An arginine on a strand of the target, the acetolactate synthase small subunit, distinguishes this site: it pairs with a strand of the 64-residue starting minibinder and also meets a tyrosine from one of its helices. Every structure and binding outcome described here is computed, not measured.

Target: MSRHVLSVLVENEPGVLSRISGLFSGRGFNIESLNVGPTLERDVSLMTISTSAPEVIIEQIIKQLRKLVTVIKVVDMNEHKAVEREMVLVKVSAMDTSRAEILRIVDIFRCKVVDVAADELTIEATGNRDKVGAIIDLLRRFGIKEIARTGTVALKRSMQ

Starting binder: GSSTEYLDNQKELMKFLVELFETGLVKALSVGRYAKTEEEYNLPADEAKWPVNITYKTEEERRR

Computed backbone of the complex, before any changes:
Amino acid sequence: MSRHVLSVLVENEPGVLSRISGLFSGRGFNIESLNVGPTLERDVSLMTISTSAPEVIIEQIIKQLRKLVTVIKVVDMNEHKAVEREMVLVKVSAMDTSRAEILRIVDIFRCKVVDVAADELTIEATGNRDKVGAIIDLLRRFGIKEIARTGTVALKRSMQ
Amino acid sequence: GSSTEYLDNQKELMKFLVELFETGLVKALSVGRYAKTEEEYNLPADEAKWPVNITYKTEEERRR
């Protein structure tokens, strides 16, 4: 069981994304996040899928994606140096006795306070999975009230 | 336009995505994670809540 980030470049014809989604729906693996958006090329979209599955299952998925005529390229970001980012919003209990420590954590990790109330703070953090996980872990002891995470986007790093 | 839908497990999430993409109206989409408590956040994927944020094509984009 390991985490993979797959980048799928597709011609966005009617029904293409439905066919790709259908490949995943019956296979019994879970997605952790999905992002789909247009590229600079007309009629081409990029799909970024984050998932955890056995290596055999990941290999099968990649092979099946590559068989699709409308799929231009499939990249397993685990095979490359990549930049990965996701954003999280975390609502934490922030009583008078803990507020200063929470703000210190926010400052150290270069997060943002995006909402303030008498007994809670909402914190925005953006980063790779390790940074986002670390900030969530540090905030646990104060009492996490609510979490919303986007999904992962990723690009291969430039040479140099 | 845009909308957000919340799916209660992976099976319903995948069914929704297949049906959604069949419309041909999606410009952009994201699937993330949502929880009301730390315990809910630690639930396995089959019990987790999956928000889907959807951006639809404009009328001009549909006329291609």

That arginine is R149. Each round changes binder residues in the parent sequence, meaning the best design so far.

Round 1 makes A28S, at a strand position grazing target V36, G37 and P38, and A45P, in a loop against target N30. Predicted affinity rises, and both changes are kept. Their contacts stay the same, while binder Q10 stops packing against target I31. The contacts do not explain the gain, though proline may stiffen the loop.

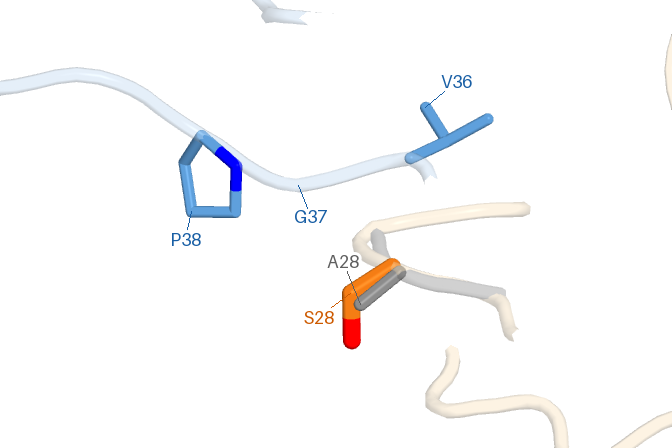
A28S beside target V36, G37 and P38, with the old side chain gray, the new one orange and target residues blue. Dashes in these pictures mark polar contacts in a single prediction; some don't hold up in repeat predictions, and the text doesn't count them.

Round 2 pairs A35M with K57E. A35 shares a backbone hydrogen bond with target I147, and K57 brushes target N12. The variant is predicted to bind far worse and cannot be placed reliably. Methionine may crowd the strand pairing.

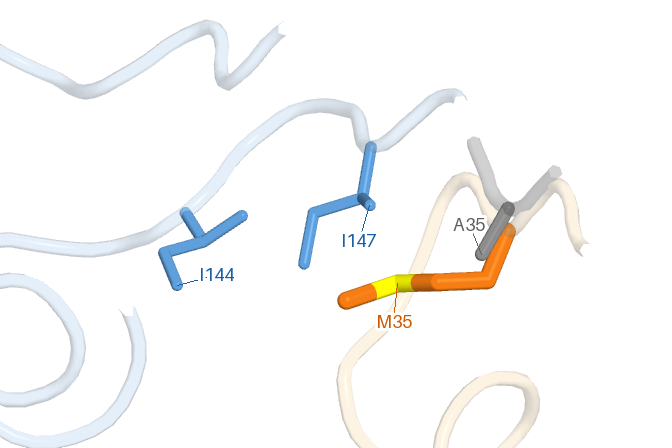
A35M near target I144 and I147.

In round 3, L17R and E22Q alter the first helix, where L17 rests on target L34 and E22 just reaches target S18. Predicted affinity falls sharply, leaving the binding mode uncertain. A charge on the nonpolar surface around L34 is a plausible cause.

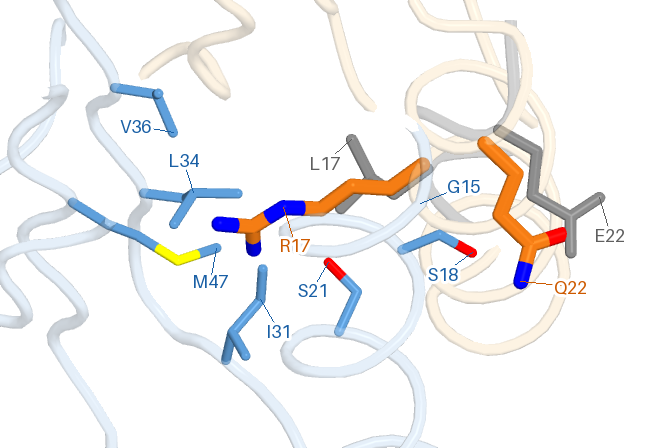
L17R and E22Q overlaid on the parent's pose, near target S18, S21 and L34.

Round 4 combines Q10H, F21L and R33D. Q10 contacts target N30 and the I31 backbone, F21 lies against target L17 and L34, and R33 pairs with target R149. This is expected to be a much weaker binder, and no dependable complex emerges. Aspartate's poor fit to strands may contribute.

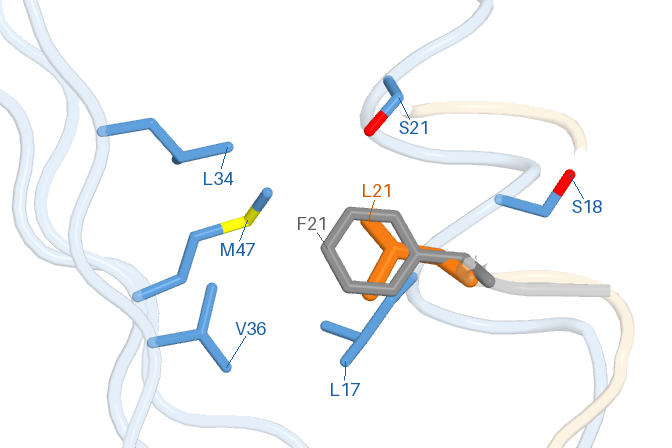
F21L superimposed on the parent's pose, near target L17, S18 and L34.

Round 5 introduces L17V, at the contact with target L34, and V18R, where the backbone hydrogen-bonds to target S18. Predicted affinity is lower. V17 only skims L34, and R18 lightly touches target S18, S21 and S25. Shortening the leucine probably loosens the packing, despite a new contact between binder F21 and target M47.

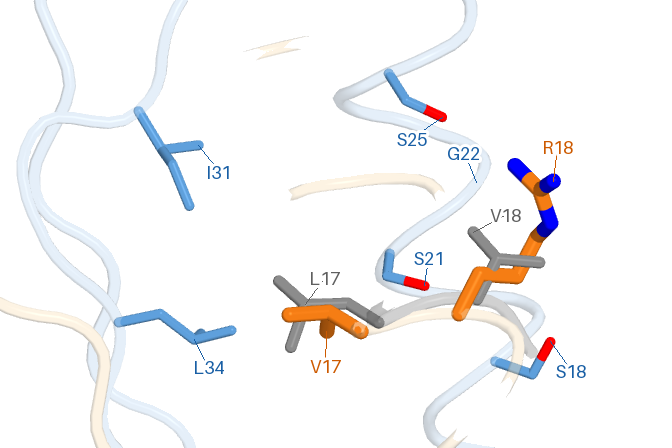
L17V and V18R facing target S18, S21, S25 and L34.

Round 6 tests Y41F, P45K and R64M. Y41 sits against target I136, I147 and R149 and hydrogen-bonds to the last; P45 meets target N30, and R64 lies near the like charge of target R42. Predicted affinity falls steeply, with no trustworthy placement. Losing the hydroxyl or the proline's rigidity could matter, but the effects cannot be separated.

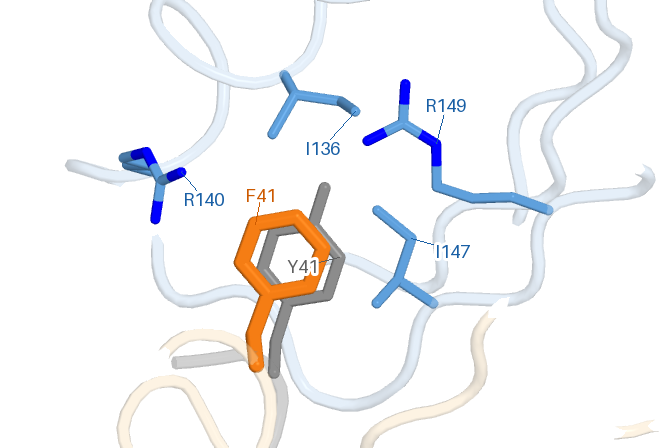
Y41F among target I136, R140, I147 and R149.

Round 7 makes Q10K, at the contact with target N30 and I31, and P51Q, where the proline has no steady partner. The variant is predicted to bind better and becomes the parent sequence. K10 hydrogen-bonds to N30, and Q51 grazes target A148. Binder S30 gains hydrogen bonds to target N35 and the T150 backbone, while F21 settles against target S21, suggesting a better-seated binder.

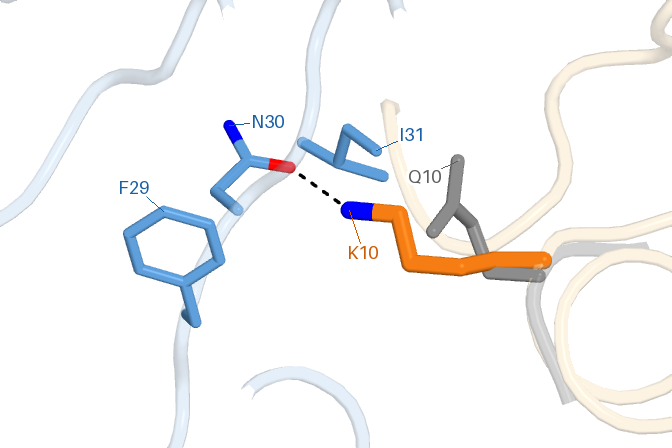
Q10K beside target F29, N30 and I31.

Round 8 places G32I and A35E in the pairing strand. G32 skims target R149 and T150, and A35 bonds to the target I147 backbone. Predicted affinity is far lower, and the arrangement is unresolved. This stretch may lack room for larger side chains.

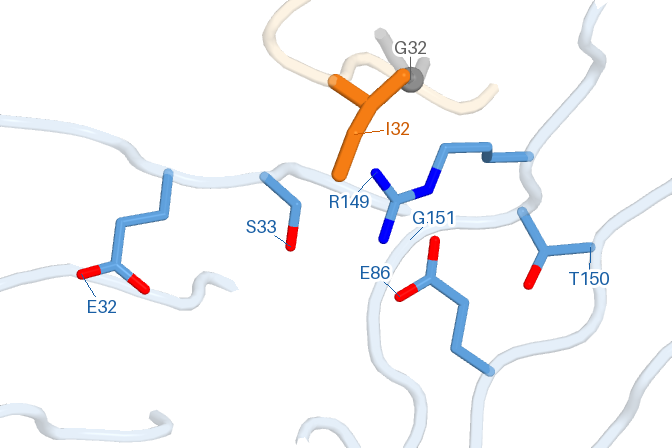
G32I near target E32, S33, R149 and T150.

Round 9 brings together A35G, N42D and W50F. A35 pairs with target I147, N42 hydrogen-bonds to target R140, and W50 leans on target E32. The result is expected to be a stronger binder, so all three carry forward. G35 preserves the pairing, D42 forms a salt bridge with R140, and F50 only brushes target I31 and E32. Binder E38 gains a hydrogen bond to the target I144 backbone, and V18 engages target S18 and S21. The new charge pair may help, though no variant isolates it.

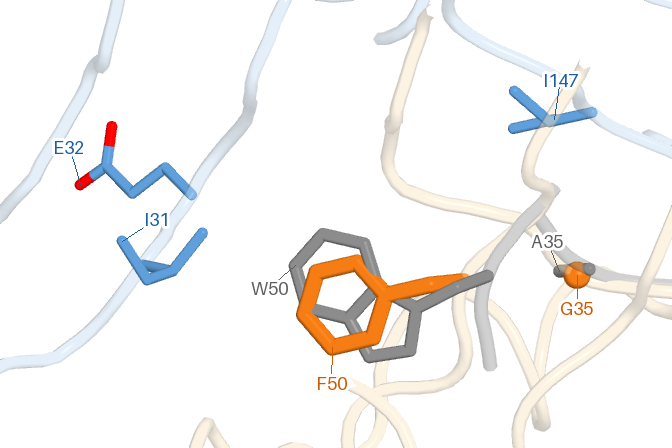
A35G and W50F with target I31, E32 and I147.

Round 10 applies T37S, E38S and Y41M. T37 grazes target K145, E38 bridges to target R140 and contacts I144, and Y41 covers target I136, I147 and R149. Predicted affinity is essentially unchanged, and the parent sequence stays. S37 remains peripheral, S38 rests against R140, and M41 retains I147 and R149. Flexible methionine plausibly supplies enough packing, while binder D42 remains available to offset R140.

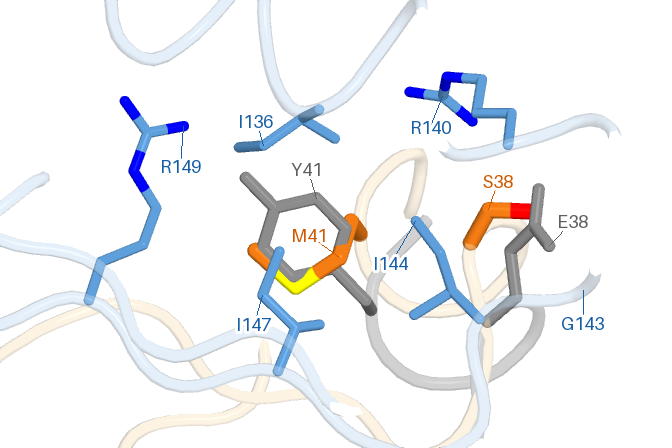
E38S and Y41M near target R140, I144, I147 and R149.

Round 11 comprises S30Y, G35K and K36N. S30 lightly touches target L34, N35 and T150, G35 pairs with target I147, and K36 skims target K145 and E146. The design is predicted to bind much worse. Y30 lies against N35 and T150, K35 keeps the pairing, and N36 meets E146. However, binder Y41 leaves I147 and D42 loses its salt bridge to target R140, so added bulk on the strand may displace the second helix.

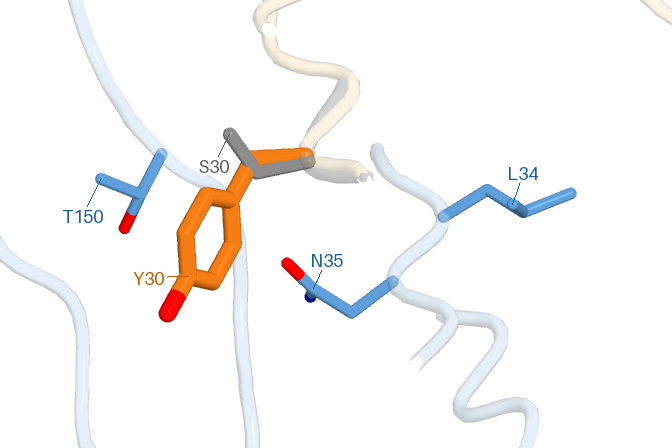
S30Y beside target L34, N35 and T150.

Round 12 joins F21H, at the contact with target L17 and S18, to R33F, at the pairing with target R149. Predicted affinity falls a long way. H21 retains L17 and hydrogen-bonds to target N12, while F33 keeps the pairing and meets target E32. Binder M14 and V18 lose their packing against target S25 and S21, respectively, hinting that the more polar ring shifts the first helix.

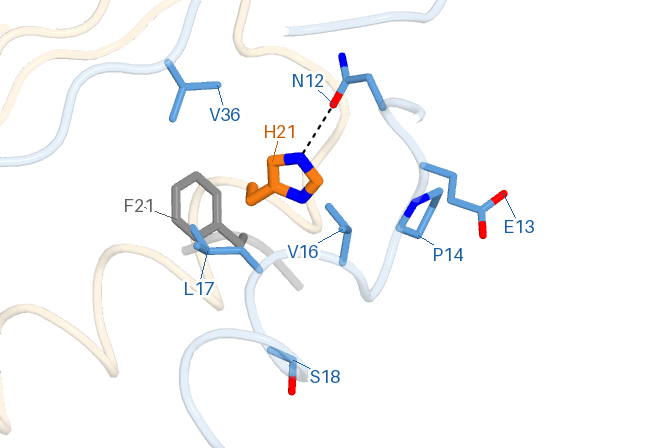
F21H near target N12, L17 and S18.

Round 13 tries K27A, L29E and D42S. K27 brushes target V36 through P38, L29 pairs with and lies against V36, and D42 bridges to target R140. A far weaker binder is expected, with no reliable geometry. Glutamate probably suits the nonpolar V36 surface poorly, and serine cannot replace the salt bridge.

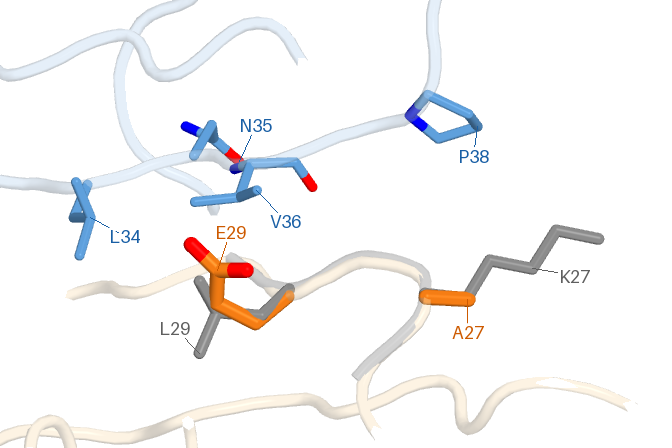
K27A and L29E laid over the parent's pose, beside target L34, V36 and P38.

In round 14, F21L and V31A shrink two nonpolar residues. F21 touches target L17 and S18, and V31 both pairs with and rests on target L34. Predicted affinity holds about level, and neither change is adopted. L21 keeps the same partners, while A31 retains only the backbone bond. Position 21 therefore seems not to require an aromatic ring.

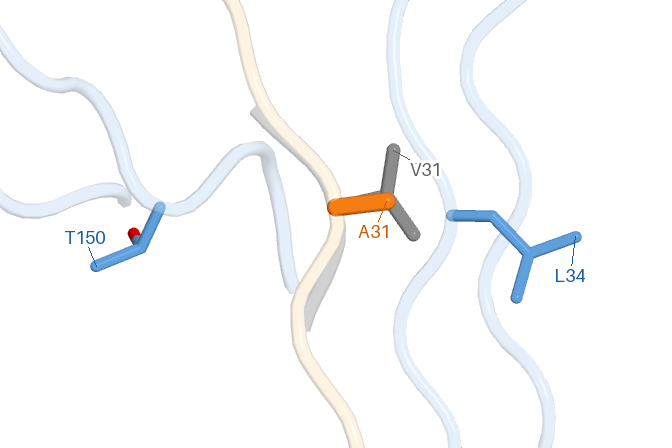
V31A beside target L34 and T150.

Round 15 makes E22G, S28K and Y41L. E22 and S28 lie at the fringes of target S18 and V36 through P38, respectively, and Y41 covers target I136, I147 and R149. Predicted affinity is much lower, and no clear placement explains why. Glycine may destabilize the helix, or branched leucine may fit where methionine did only with difficulty.

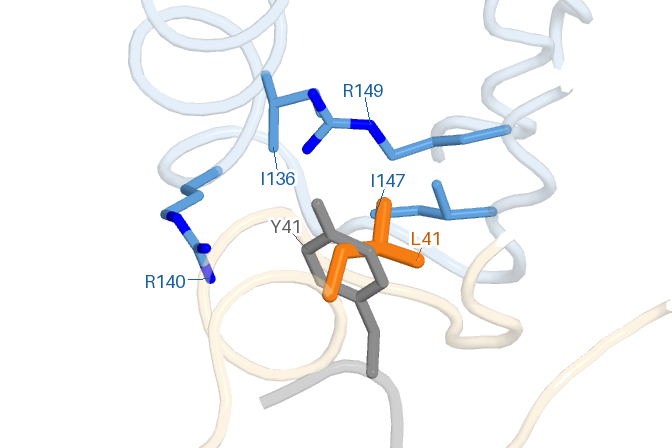
Y41L mapped onto the parent's pose, among target I136, R140, I147 and R149.

Round 16 couples S28I, at the light contact with target V36 through P38, with R33Q, at the pairing with target R149. The variant is predicted to bind far worse, in an uncertain orientation. The parent's contacts offer little explanation, although bulk at position 28 could disturb the strand.

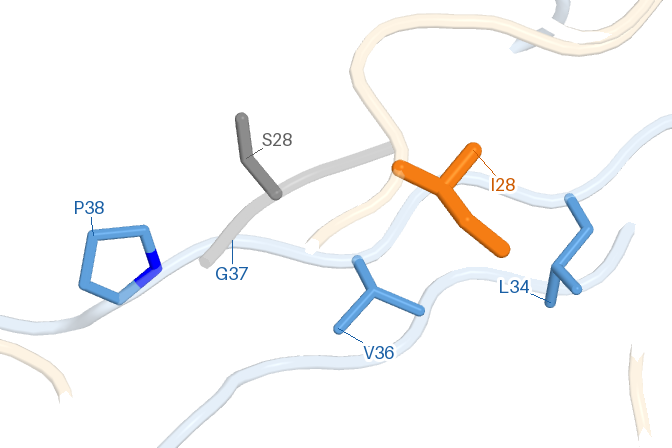
S28I overlaid on the parent's pose, near target V36, G37 and P38.

The best design comes from round 9 and carries Q10K, A28S, A35G, N42D, A45P, W50F and P51Q. Its complex is modelled with confidence, and its predicted affinity is far higher than that of the starting binder.

Final binder: GSSTEYLDNKKELMKFLVELFETGLVKSLSVGRYGKTEEEYDLPPDEAKFQVNITYKTEEERRR

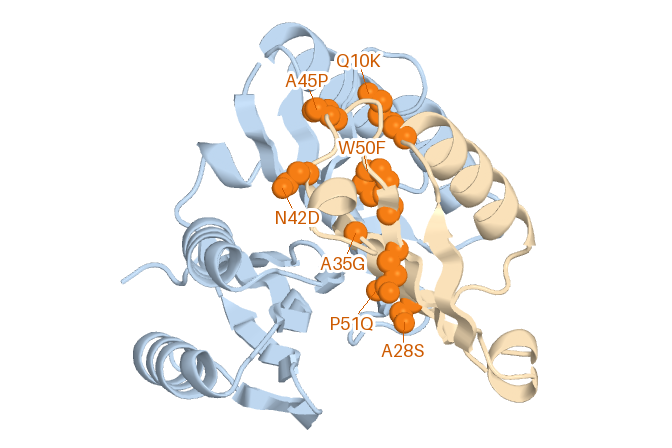
The final complex, with the target pale blue, the binder pale orange and side chains that differ from the start as orange spheres.

The predictions favor a binder strand whose positions 29, 31, 33 and 35 make backbone bonds to target V36, L34, R149 and I147. They favor leucine at 29, arginine at 33 and small residues at 28, 30, 32 and 35. Binder Y34 against target E146 and M14 against target I31 also carry the interface, but neither is varied.

On the first helix, the preference is for nonpolar residues at 17, 18 and 21, with lysine accepted at 10 near target N30. On the second, it is for tyrosine or methionine at 41 over target I147 and R149, and an acidic residue facing target R140. Charge at 17 or 29, a polar ring at 21 and bulk at the small strand positions all accompany much lower predicted affinity and are best avoided, although each is tested only alongside other changes.